A binder at this site on the 4Fe-4S ferredoxin-type domain-containing protein had to cover exposed prolines and hydrophobic side chains while also accommodating the polar loops and lysines among them. Every structure and outcome described here came from computation, with nothing measured by experiment.

Target sequence: MNIDEKYKKAGEIISTAGGTPIPVNDTLIKILKYFIMEDELDFITAFNEKKSQTMEQLKLSSGLSEEEINKKVKNLSHRGVIFNQPNSKGLMVFRLLPLVNVGTFEYTFMGKIEKNERNREISLLFDKLFAELEQMVQTNYDALIPHLSTLPPVDRTVPIFDNKPKNEKIKIVIDQEISAAADKIVPTKKVEELIQKFDEIAVGHCFCRHHKDMSGTPCKQTNERENCFTFGKSARFTSEQGFSRMISKDEALVILKKAEDAGLVHKAYHPNFDTSKDETSICNCCRCCCANGVDNMIIPIANATNFLSVVNTDLCIGCGNCVKHCHTYAAYLTDDKKAGRKAELCIGCGVCAHLCPQNAISMIEGKERIVRIKPKKK

Starting 65-residue minibinder: SSEELYEYAKRFLERFDRDYANGDSGFGDDDELFSDDDRDFYNYDYNYFSVVLITLLRIIVKQDE

Folding the sequences together gives this model.
């Protein structure tokens, strides 16, 4: 099998990793050549039948010694191709990562990445990959989009809570009934309390904004970059491989405060979106660069929230600040120059409340809502 | 090419459906090696993005039949 055939085979195997099918084409093969060396291609084929393996399983599937396996895993994990952490019994497990969806792409741009021609070429190849995925979605739009209402959410909004003084009774005007959920474990609602849950916290760069920096189309909202959080096992992997750095709880809160002041949205991720499990990560998202951002999305957004922003129209002066900073375009100005909300689009992030110069905006708590936003049909 | 995409989608879905019918969630092993907590971490594979992409491949295959 020649080298080109070996790359196609490795691409087929990697495209099954993480249940994240990416068509094996010229774009994918060009990306793989930056991340998998020619002498590593045969080792990738050891993952064809099992994407997660112990050392003893890898010896059998690869035919290599433990020393040879460790050398290949060291290089491949450093490039974000293989995840290597112990299981709950302390046994090391090696898992082939997908190209995207918490894999090679995210880890590449999460770390410190030199601004050079190699990394620019990689970033442009990923731009092309995402454009190809977008075209597949658009070509099949009418057949695909009706499945939106049946899918679980992608992420959960953790609202910004301000301790601004409440000096008047606020009449809550909402367009739907909101009630507290019963009989379910309610996920942590405050970022401070969320941070306190974890002994291991690591921070890397926002991979979406960092990717856009390398492509030459940087974020139009903020210069903040180092605010992608991982926790527990994820924090150990990202810090050990140089994708992130371990930080204290105090430093995490400082970084999160800066993200809030920049108008970024806290989005928490749970394993398989099971909110009975602890979060694996928090993203601090902008509207323009995030894959889950309305201005950059390829696939539909599905965001869980327990919160809605409401405007005290007596305090609102109609400045439009909340409209400018709303990530989902839920905020609008009426003809009378007062702010309003399209409740079905509000992800309850608290950005508008945090940034309102008149303190006219409050966050109300209610039943879980899933905000679904589809990409525009082109 | 659309022919290459169709053939890729067929190969992926045949493998995926076979593995799923055998109760294989991508780990392939019994409970002796992976606890429920280990599986939940490794079950990250079937999140929202994965389901959307797999659904898209099923649409592509069905429309060309």
């Amino acid at each position: 099998m020649n080298i080109d055939e070996k790359y196609k085979k490795a691409g087929e195997i990697i495209s099954t990793a993480g249940g994240t099918p990416i068509p094996v084409n010229d774009t994918l093969i060009k990306i793989l050549k930056y991340f998998i060396m020619e002498d590593e291609l045969d080792f990738i084929t050891a993952f064809n039948e099992k994407k997660s393996q112990t050392m003893e399983q890898l010896k059998l599937s690869s035919g290599l010694s433990e020393e040879e396996i460790n050398k290949k895993v060291k290089n491949l994990s450093h490039r974000g191709v293989i995840f290597n952490q112990p299981n709950s019994k302390g046994l090391m497990v090696f898992r082939l990562l997908p190209l995207v969806n918490v894999g090679t792409f995210e880890y590449t741009f999460m770390g410190k990445i030199e601004k050079n021609e190699r990394n620019r070429e990689i970033s442009l190849l990923f731009d092309k990959l995402f454009a190809e995925l977008e075209q597949m979605v658009q070509t099949n739009y009418d057949a695909l989009i009706p499945h939106l209402s049946t899918l679980p959410p992608v992420d959960r909004t953790v609202p910004i809570f301000d301790n601004k003084p409440k000096n008047e009774k606020i009449k809550i005007v909402i367009d739907q009934e909101i009630s507290a959920a019963a009989d379910k474990i309610v996920p942590t609602k405050k970022v401070e309390e969320l941070i306190q849950k974890f002994d291991e916290i690591a921070v890397g760069h926002c991979f979406c904004r960092h990717h856009k920096d390398m492509s030459g189309t940087p974020c139009k909202q903020t210069n903040e970059r180092e605010n992608c959080f991982t926790f527990g096992k994820s924090a150990r992997f990202t810090s050990e491989q140089g994708f992130s750095r371990m930080i204290s709880k105090d430093e995490a809160l400082v970084i999160l405060k800066k993200a809030e002041d920049a108008g970024l949205v806290h989005k928490a991720y749970h394993p398989n979106f099971d909110t009975s499990k602890d979060e694996t990560s928090i993203c601090n998202c902008c509207r323009c660069c995030c894959a889950n951002g309305v201005d950059n999305m390829i696939i539909p957004i599905a965001n869980a929230t327990n919160f809605l922003s409401v405007v005290n129209t007596d305090l609102c002066i109609g400045c439009g600040n909340c409209v400018k900073h709303c990530h989902t375009y839920a905020a609008y100005l009426t003809d009378d120059k007062k702010a309003g909300r399209k409740a079905e689009l509000c992800i309850g992030c608290g950005v508008c409340a945090h940034l309102c110069p008149q303190n006219a905006i409050s966050m109300i708590e209610g039943k879980e809502r899933i905000v679904r936003i589809k990409p525009k049909k082109k | 090419s659309s022919e290459e995409l169709y053939e890729y989608a067929k190969r992926f879905l045949e493998r995926f459906d076979r593995d799923y019918a055998n109760g294989d969630s991508g780990f392939g092993d019994d409970d002796e090696l992976f606890s429920d907590d280990d599986r939940d971490f490794y079950n990250y594979d079937y999140n929202y993005f994965s389901v959307v992409l797999i659904t898209l491949l099923r649409i592509i295959v069905k429309q060309d039949e």

In the starting model, binder helices 1 and 4 met around target Pro21, and helix 4 also lay against target Met136 and Leu144. Binder helix 3 faced target Phe83, Ser88 and Lys233. Each step mutated the working design, the best binder so far.

The first step, Asp38→Trp, Tyr42→Asn and Leu57→His, was predicted to be severely damaging. Binder Asp38 had hydrogen-bonded to target Ser88 and paired with target Lys233, while binder Tyr42 covered the target's Phe83, Val93 and Arg95, and binder Leu57 touched target Pro21. The variant could not be placed reliably, so lost charge pairing and lost packing were both plausible causes.

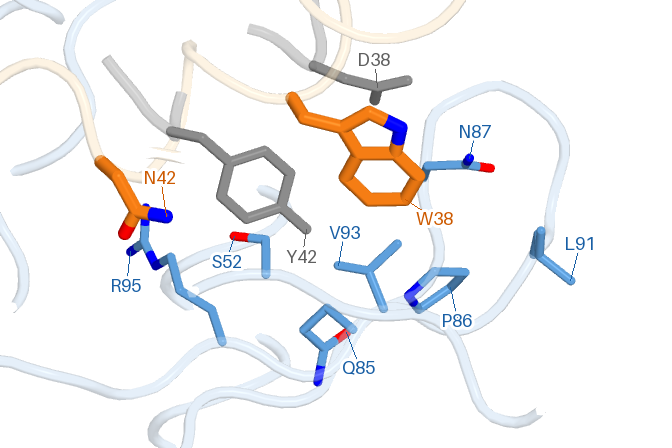
Asp38→Trp and Tyr42→Asn are overlaid on the earlier pose near target Asn87, Val93 and Arg95, with old side chains gray, new ones orange and target residues blue. Each close-up shows one of several predicted models, with close polar atoms joined by dashes; the text follows the consensus of the predictions, so the two can differ.

Leu5→Ala, Tyr8→Ser and Ser35→Lys ranked worse. Binder Tyr8 had spanned target Ser15 and the target loop from Pro21 to Val24, of which serine reached only Val24. Alanine lost target Met136, lysine lost the hydrogen bond to target Ser88, and the binder shifted. Shortening the helix 1 side chains probably loosened its seating.

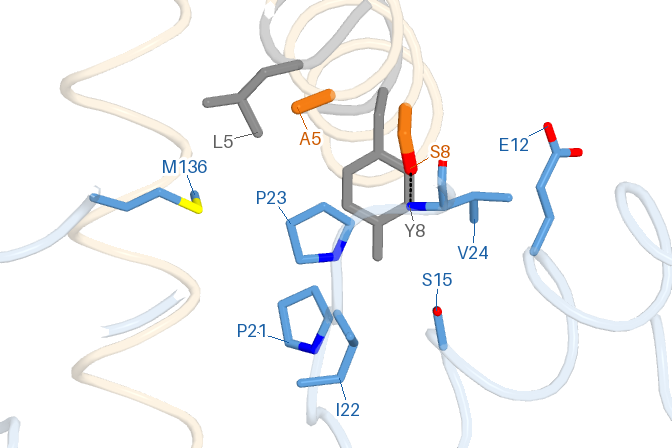
Tyr8→Ser and Leu5→Ala are shown with target Pro21, Pro23, Val24 and Met136.

Phe27→Lys, Asn43→Gly and Asp45→Tyr were predicted to be neutral. Binder position 27 let go of target Ser52, while the new tyrosine settled against target Asn101 and Val102; binder position 43 made little contact either way. The gain may have offset the loss, or neither mattered much. The starting design was retained.

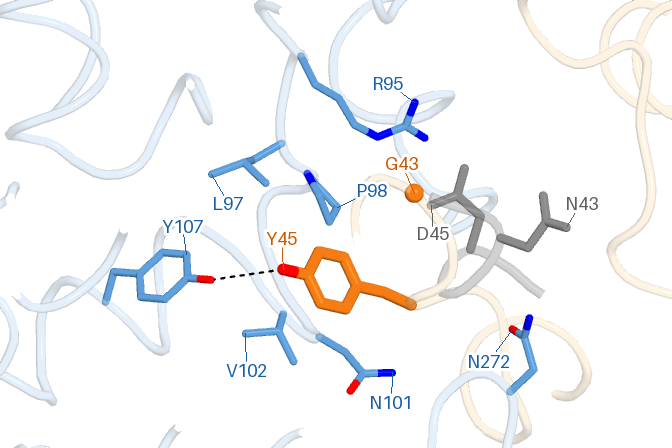
Asp45→Tyr and Asn43→Gly appear beside target Arg95, Asn101, Val102 and Asn272.

Phe27→Lys, Glu32→Asp and Phe41→Gln were predicted to be tolerated, without improvement, and were not kept. Contacts with target Ser52 and Lys89 disappeared, suggesting that they were dispensable. Glutamine still lay against target Lys233, so binder position 41 apparently did not need an aromatic ring.

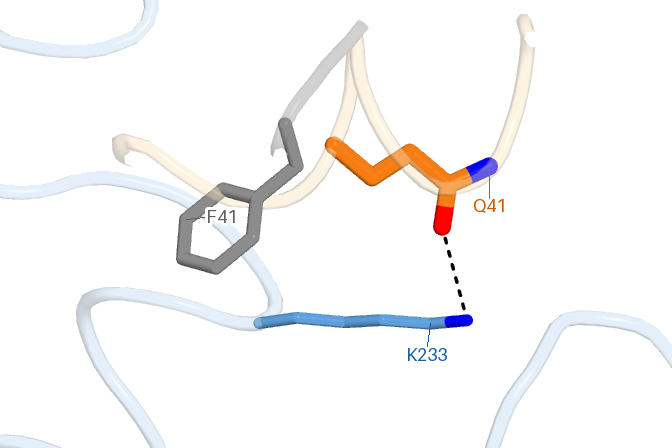
Phe41→Gln is shown at target Lys233, with the old binder overlaid on the new pose.

Phe34→Met, Ser35→Glu and Leu57→His ranked far worse, leaving no dependable model of the complex. The original residues had contacted target Val93, Ser88 and Pro21, respectively. Both variants carrying Leu57→His had fared badly, hinting that a polar ring suited target Pro21 poorly, although neither isolated that mutation.

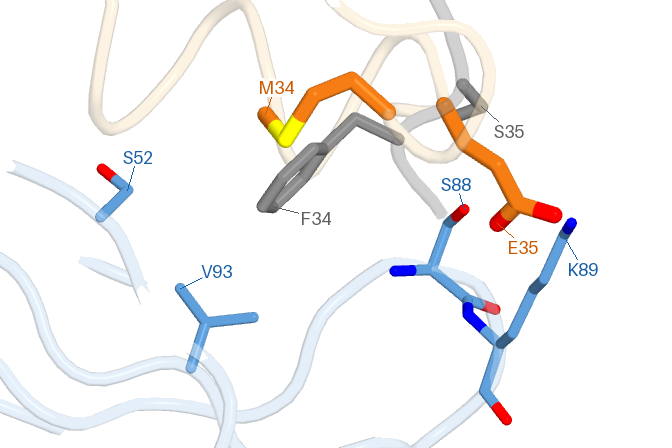
Ser35→Glu and Phe34→Met are overlaid on the earlier pose near target Ser88, Lys89 and Val93.

Leu5→Tyr, Val51→Phe and Leu56→Trp were predicted to destabilize the complex greatly. The three aliphatic residues had fitted against the target's Pro23, Met136, Asn140, Leu144 and Leu151. Aromatic replacements preserved hydrophobicity but may have been too bulky; without a trustworthy pose, no particular clash could be identified.

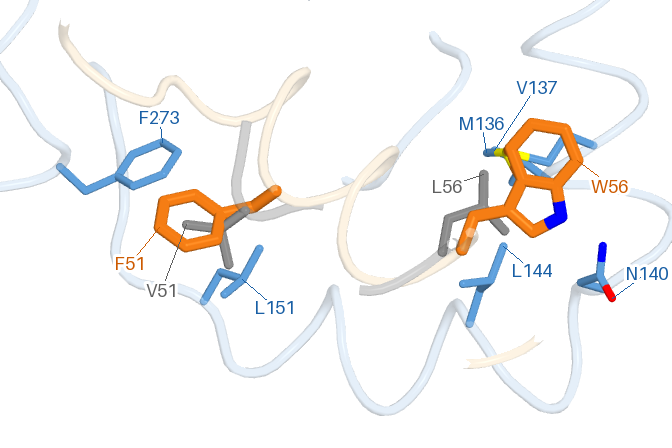
Leu56→Trp and Val51→Phe are drawn with target Met136, Asn140, Leu144 and Leu151.

Gly28→Pro, Tyr44→Leu and Ser50→Asp were predicted to be beneficial, and all three entered the working design. Leucine rested against target Arg95, taking over a contact from binder Tyr42, whereas the tyrosine it replaced had only grazed the target. Aspartate kept hydrogen bonds to target Thr20 and Asn101 but lost those to the backbone of target Gly18 and Gly19. Its carboxylate is a good acceptor and generally suits the start of a helix. Proline made no lasting contact but may have stiffened the binder. Elsewhere, binder Tyr8 and Asp45 gained hydrogen bonds to target Ser15 and Asn272, respectively. No single mutation could be credited.

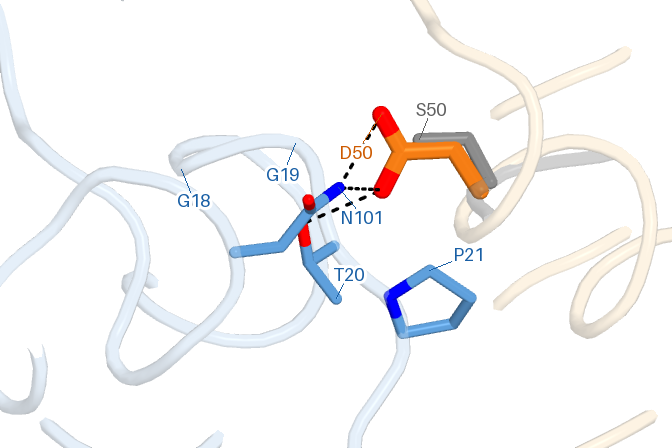
Ser50→Asp is shown among target Gly18, Gly19, Thr20 and Asn101.

Arg15→Ser, Phe34→Gln and Tyr46→Ser were predicted to be strongly deleterious. Binder Arg15 had hydrogen-bonded to target Asn48, the phenylalanine had covered target Asn87 and Val93, and the tyrosine had lain on target Gly19. No convincing arrangement emerged, perhaps because three separate patches lost reach or packing surface at once.

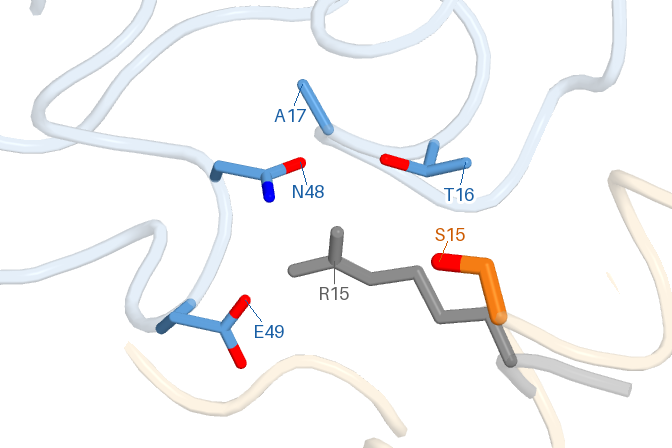
Arg15→Ser appears with target Thr16, Ala17, Asn48 and Glu49.

Phe41→Leu, Asp45→Ser and Asp50→Ser ranked worse. Leucine lost contact with target Lys233, and binder Ser45 no longer hydrogen-bonded to target Asn272. The restored binder Ser50 recovered its bonds to the target glycines and held target Thr20, but missed target Asn101. This was consistent with a preference for aspartate, though the other losses could equally explain the result.

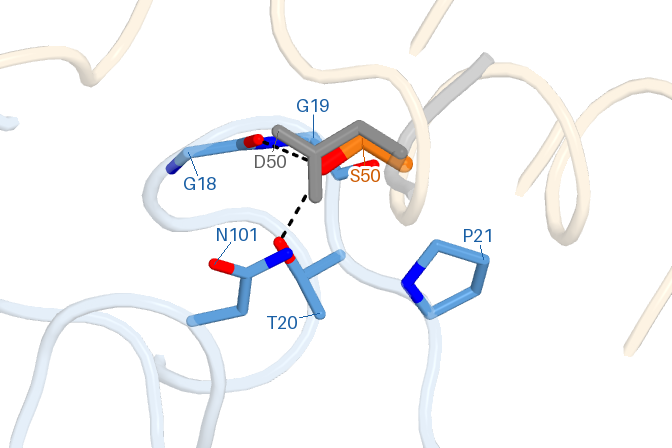
Asp50→Ser is drawn beside target Gly18, Gly19, Thr20 and Asn101.

For Tyr42→Glu, Phe49→Ile and Val52→Ile, the prediction was severe damage, with no reliable binding mode. Binder Tyr42 had covered target Phe83 and Gln85 and bonded to the backbone of target Pro86, roles a carboxylate would probably fill poorly. Binder Phe49 and Val52 had both touched target Ile299, where even hydrophobic replacements may have had an unsuitable shape.

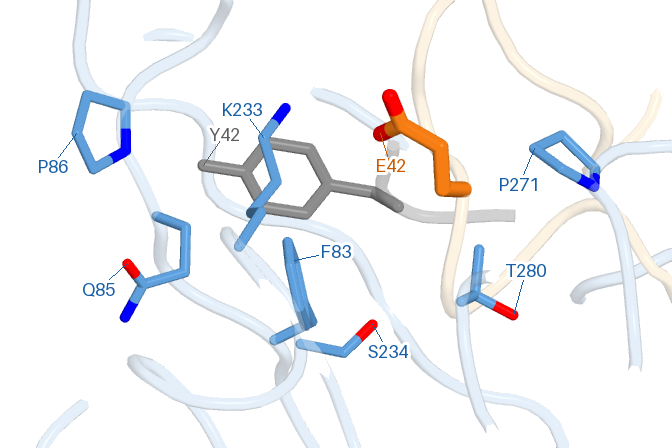
Tyr42→Glu is shown with target Phe83, Gln85, Pro86 and Lys233.

Phe12→Leu, Arg15→Ile and Phe41→Asn ranked far worse. Leucine lost target Thr16 and Pro21, isoleucine lost target Ala17 and Asn48, and binder Tyr8 also slipped off target Pro21. Asparagine kept target Lys233 and gained backbone hydrogen bonds with target Ser234, making the loosening of helix 1 the likelier cause.

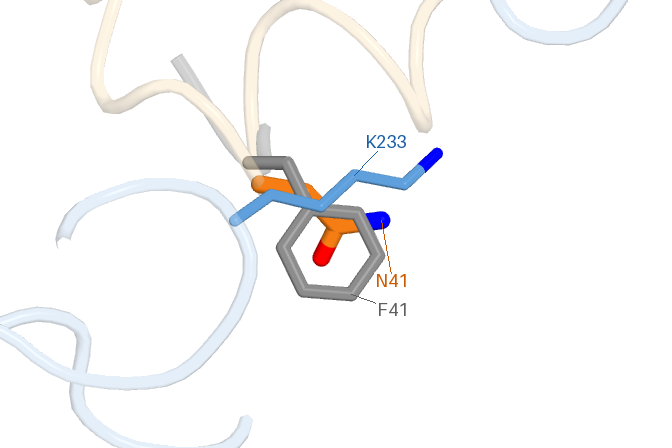
Phe41→Asn appears next to target Lys233.

Asp40→Asn, Phe41→Glu and Thr55→Lys were predicted to stabilize the complex and were carried forward together. Glutamate preserved the packing against target Lys233 and added a salt bridge, as well as a backbone hydrogen bond to target Ser234. Asparagine kept target Pro271 but gave up a salt bridge to target Lys277, and lysine only brushed the surface near target Leu144, where threonine had packed. Binder Phe34 and Leu44 both gained contact with target Phe83. The new charge pair and added packing plausibly outweighed the losses, though their contributions were not separated.

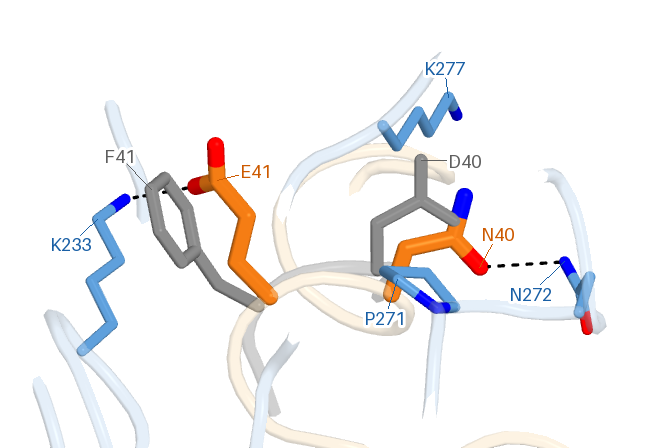
Phe41→Glu and Asp40→Asn are drawn with target Lys233, Pro271 and Lys277.

Asp38→Ser, Leu53→Tyr and Leu57→Lys were predicted to be highly deleterious, and the binder's placement became uncertain. Serine could not reproduce aspartate's salt bridge to target Lys233. Both leucines had rested on target Pro21, whose small nonpolar ring probably offered little to a bulky phenol or a charged amine.

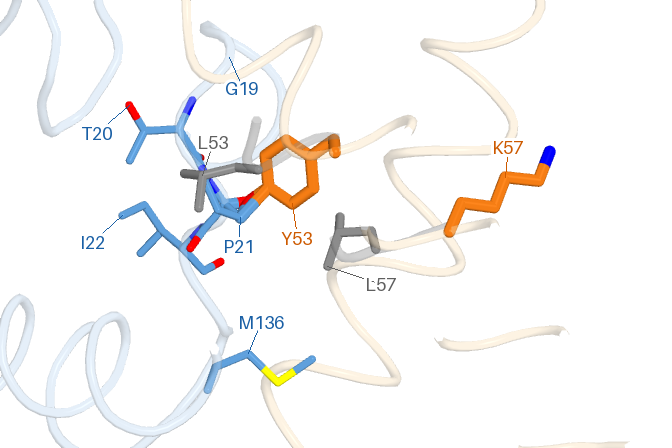
Leu53→Tyr and Leu57→Lys are shown near target Thr20, Pro21 and Met136.

Tyr8→Phe, Asn43→Gly and Tyr48→Arg ranked far worse. Without its hydroxyl, binder residue 8 lost hydrogen bonds to the backbone of target Ser15 and Ile22, although the ring stayed on the target prolines. Arginine kept target Val154 but lost target Leu151, and brought charge to a hydrophobic patch. The glycine, present earlier in a neutral variant, seemed the least likely cause.

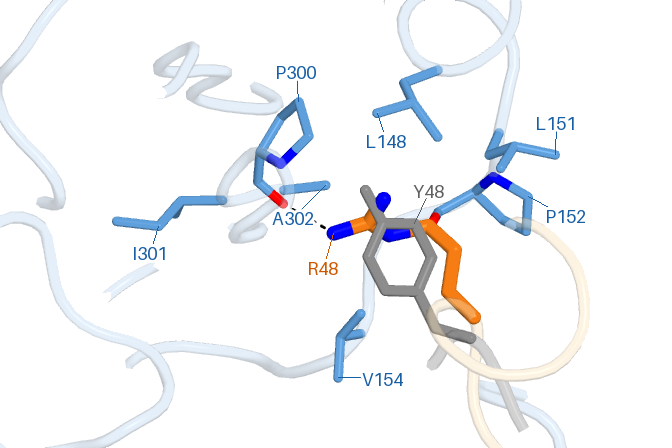
Tyr48→Arg appears among target Leu151, Pro152 and Val154.

Tyr8→Phe and Tyr48→Arg, combined with Gly26→Thr, were predicted to destabilize the complex substantially. The same hydrogen bonds and the contact with target Leu151 vanished, while threonine made no persistent contact. New salt bridges to target Glu49 and Lys51 did not compensate. The repetition implicated the shared pair of mutations without distinguishing between them.

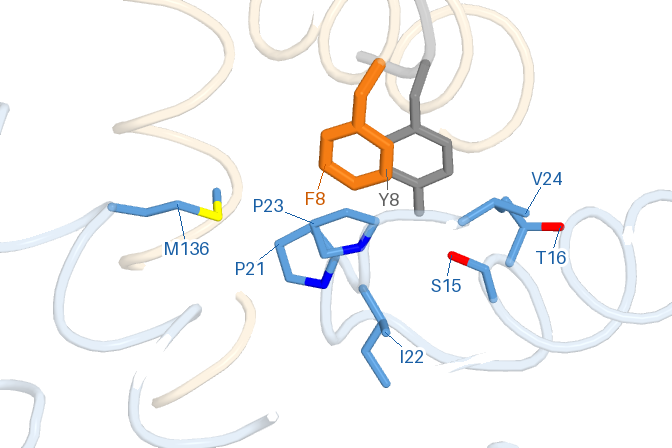
Tyr8→Phe is drawn with target Ser15, Pro21, Ile22 and Pro23.

The best design overall came from the twelfth step and ranked better than the start, with a confidently predicted interface. It carried Gly28→Pro, Asp40→Asn, Phe41→Glu, Tyr44→Leu, Ser50→Asp and Thr55→Lys.

Final sequence: SSEELYEYAKRFLERFDRDYANGDSGFPDDDELFSDDDRNEYNLDYNYFDVVLIKLLRIIVKQDE

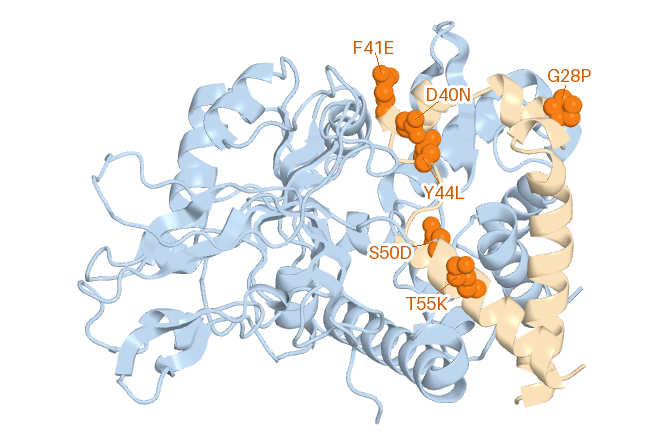
The whole final complex shows the target in pale blue, the binder in pale orange and the mutated side chains as orange spheres.

Although mutations were only compared in groups, the predictions favored a binder that enclosed the target's Pro21 loop, using a hydrogen-bonding tyrosine at binder position 8, an aromatic ring at 12 and leucines at 53 and 57, flanked by arginine at 15 and an acceptor such as aspartate at 50. Along binder helix 4, they favored aromatics at 48 and 49 and compact aliphatic residues at 51, 52 and 56. Binder Phe34, Tyr42 and Leu44 suited the surface around target Phe83, while carboxylates at binder positions 38 and 41 complemented target Lys233. Binder positions 27, 32 and 43 appeared permissive. The predictions argued against trimming the helix 1 anchors, enlarging the aliphatic contacts of helix 4, or placing polar and charged groups on the target's hydrophobic patches.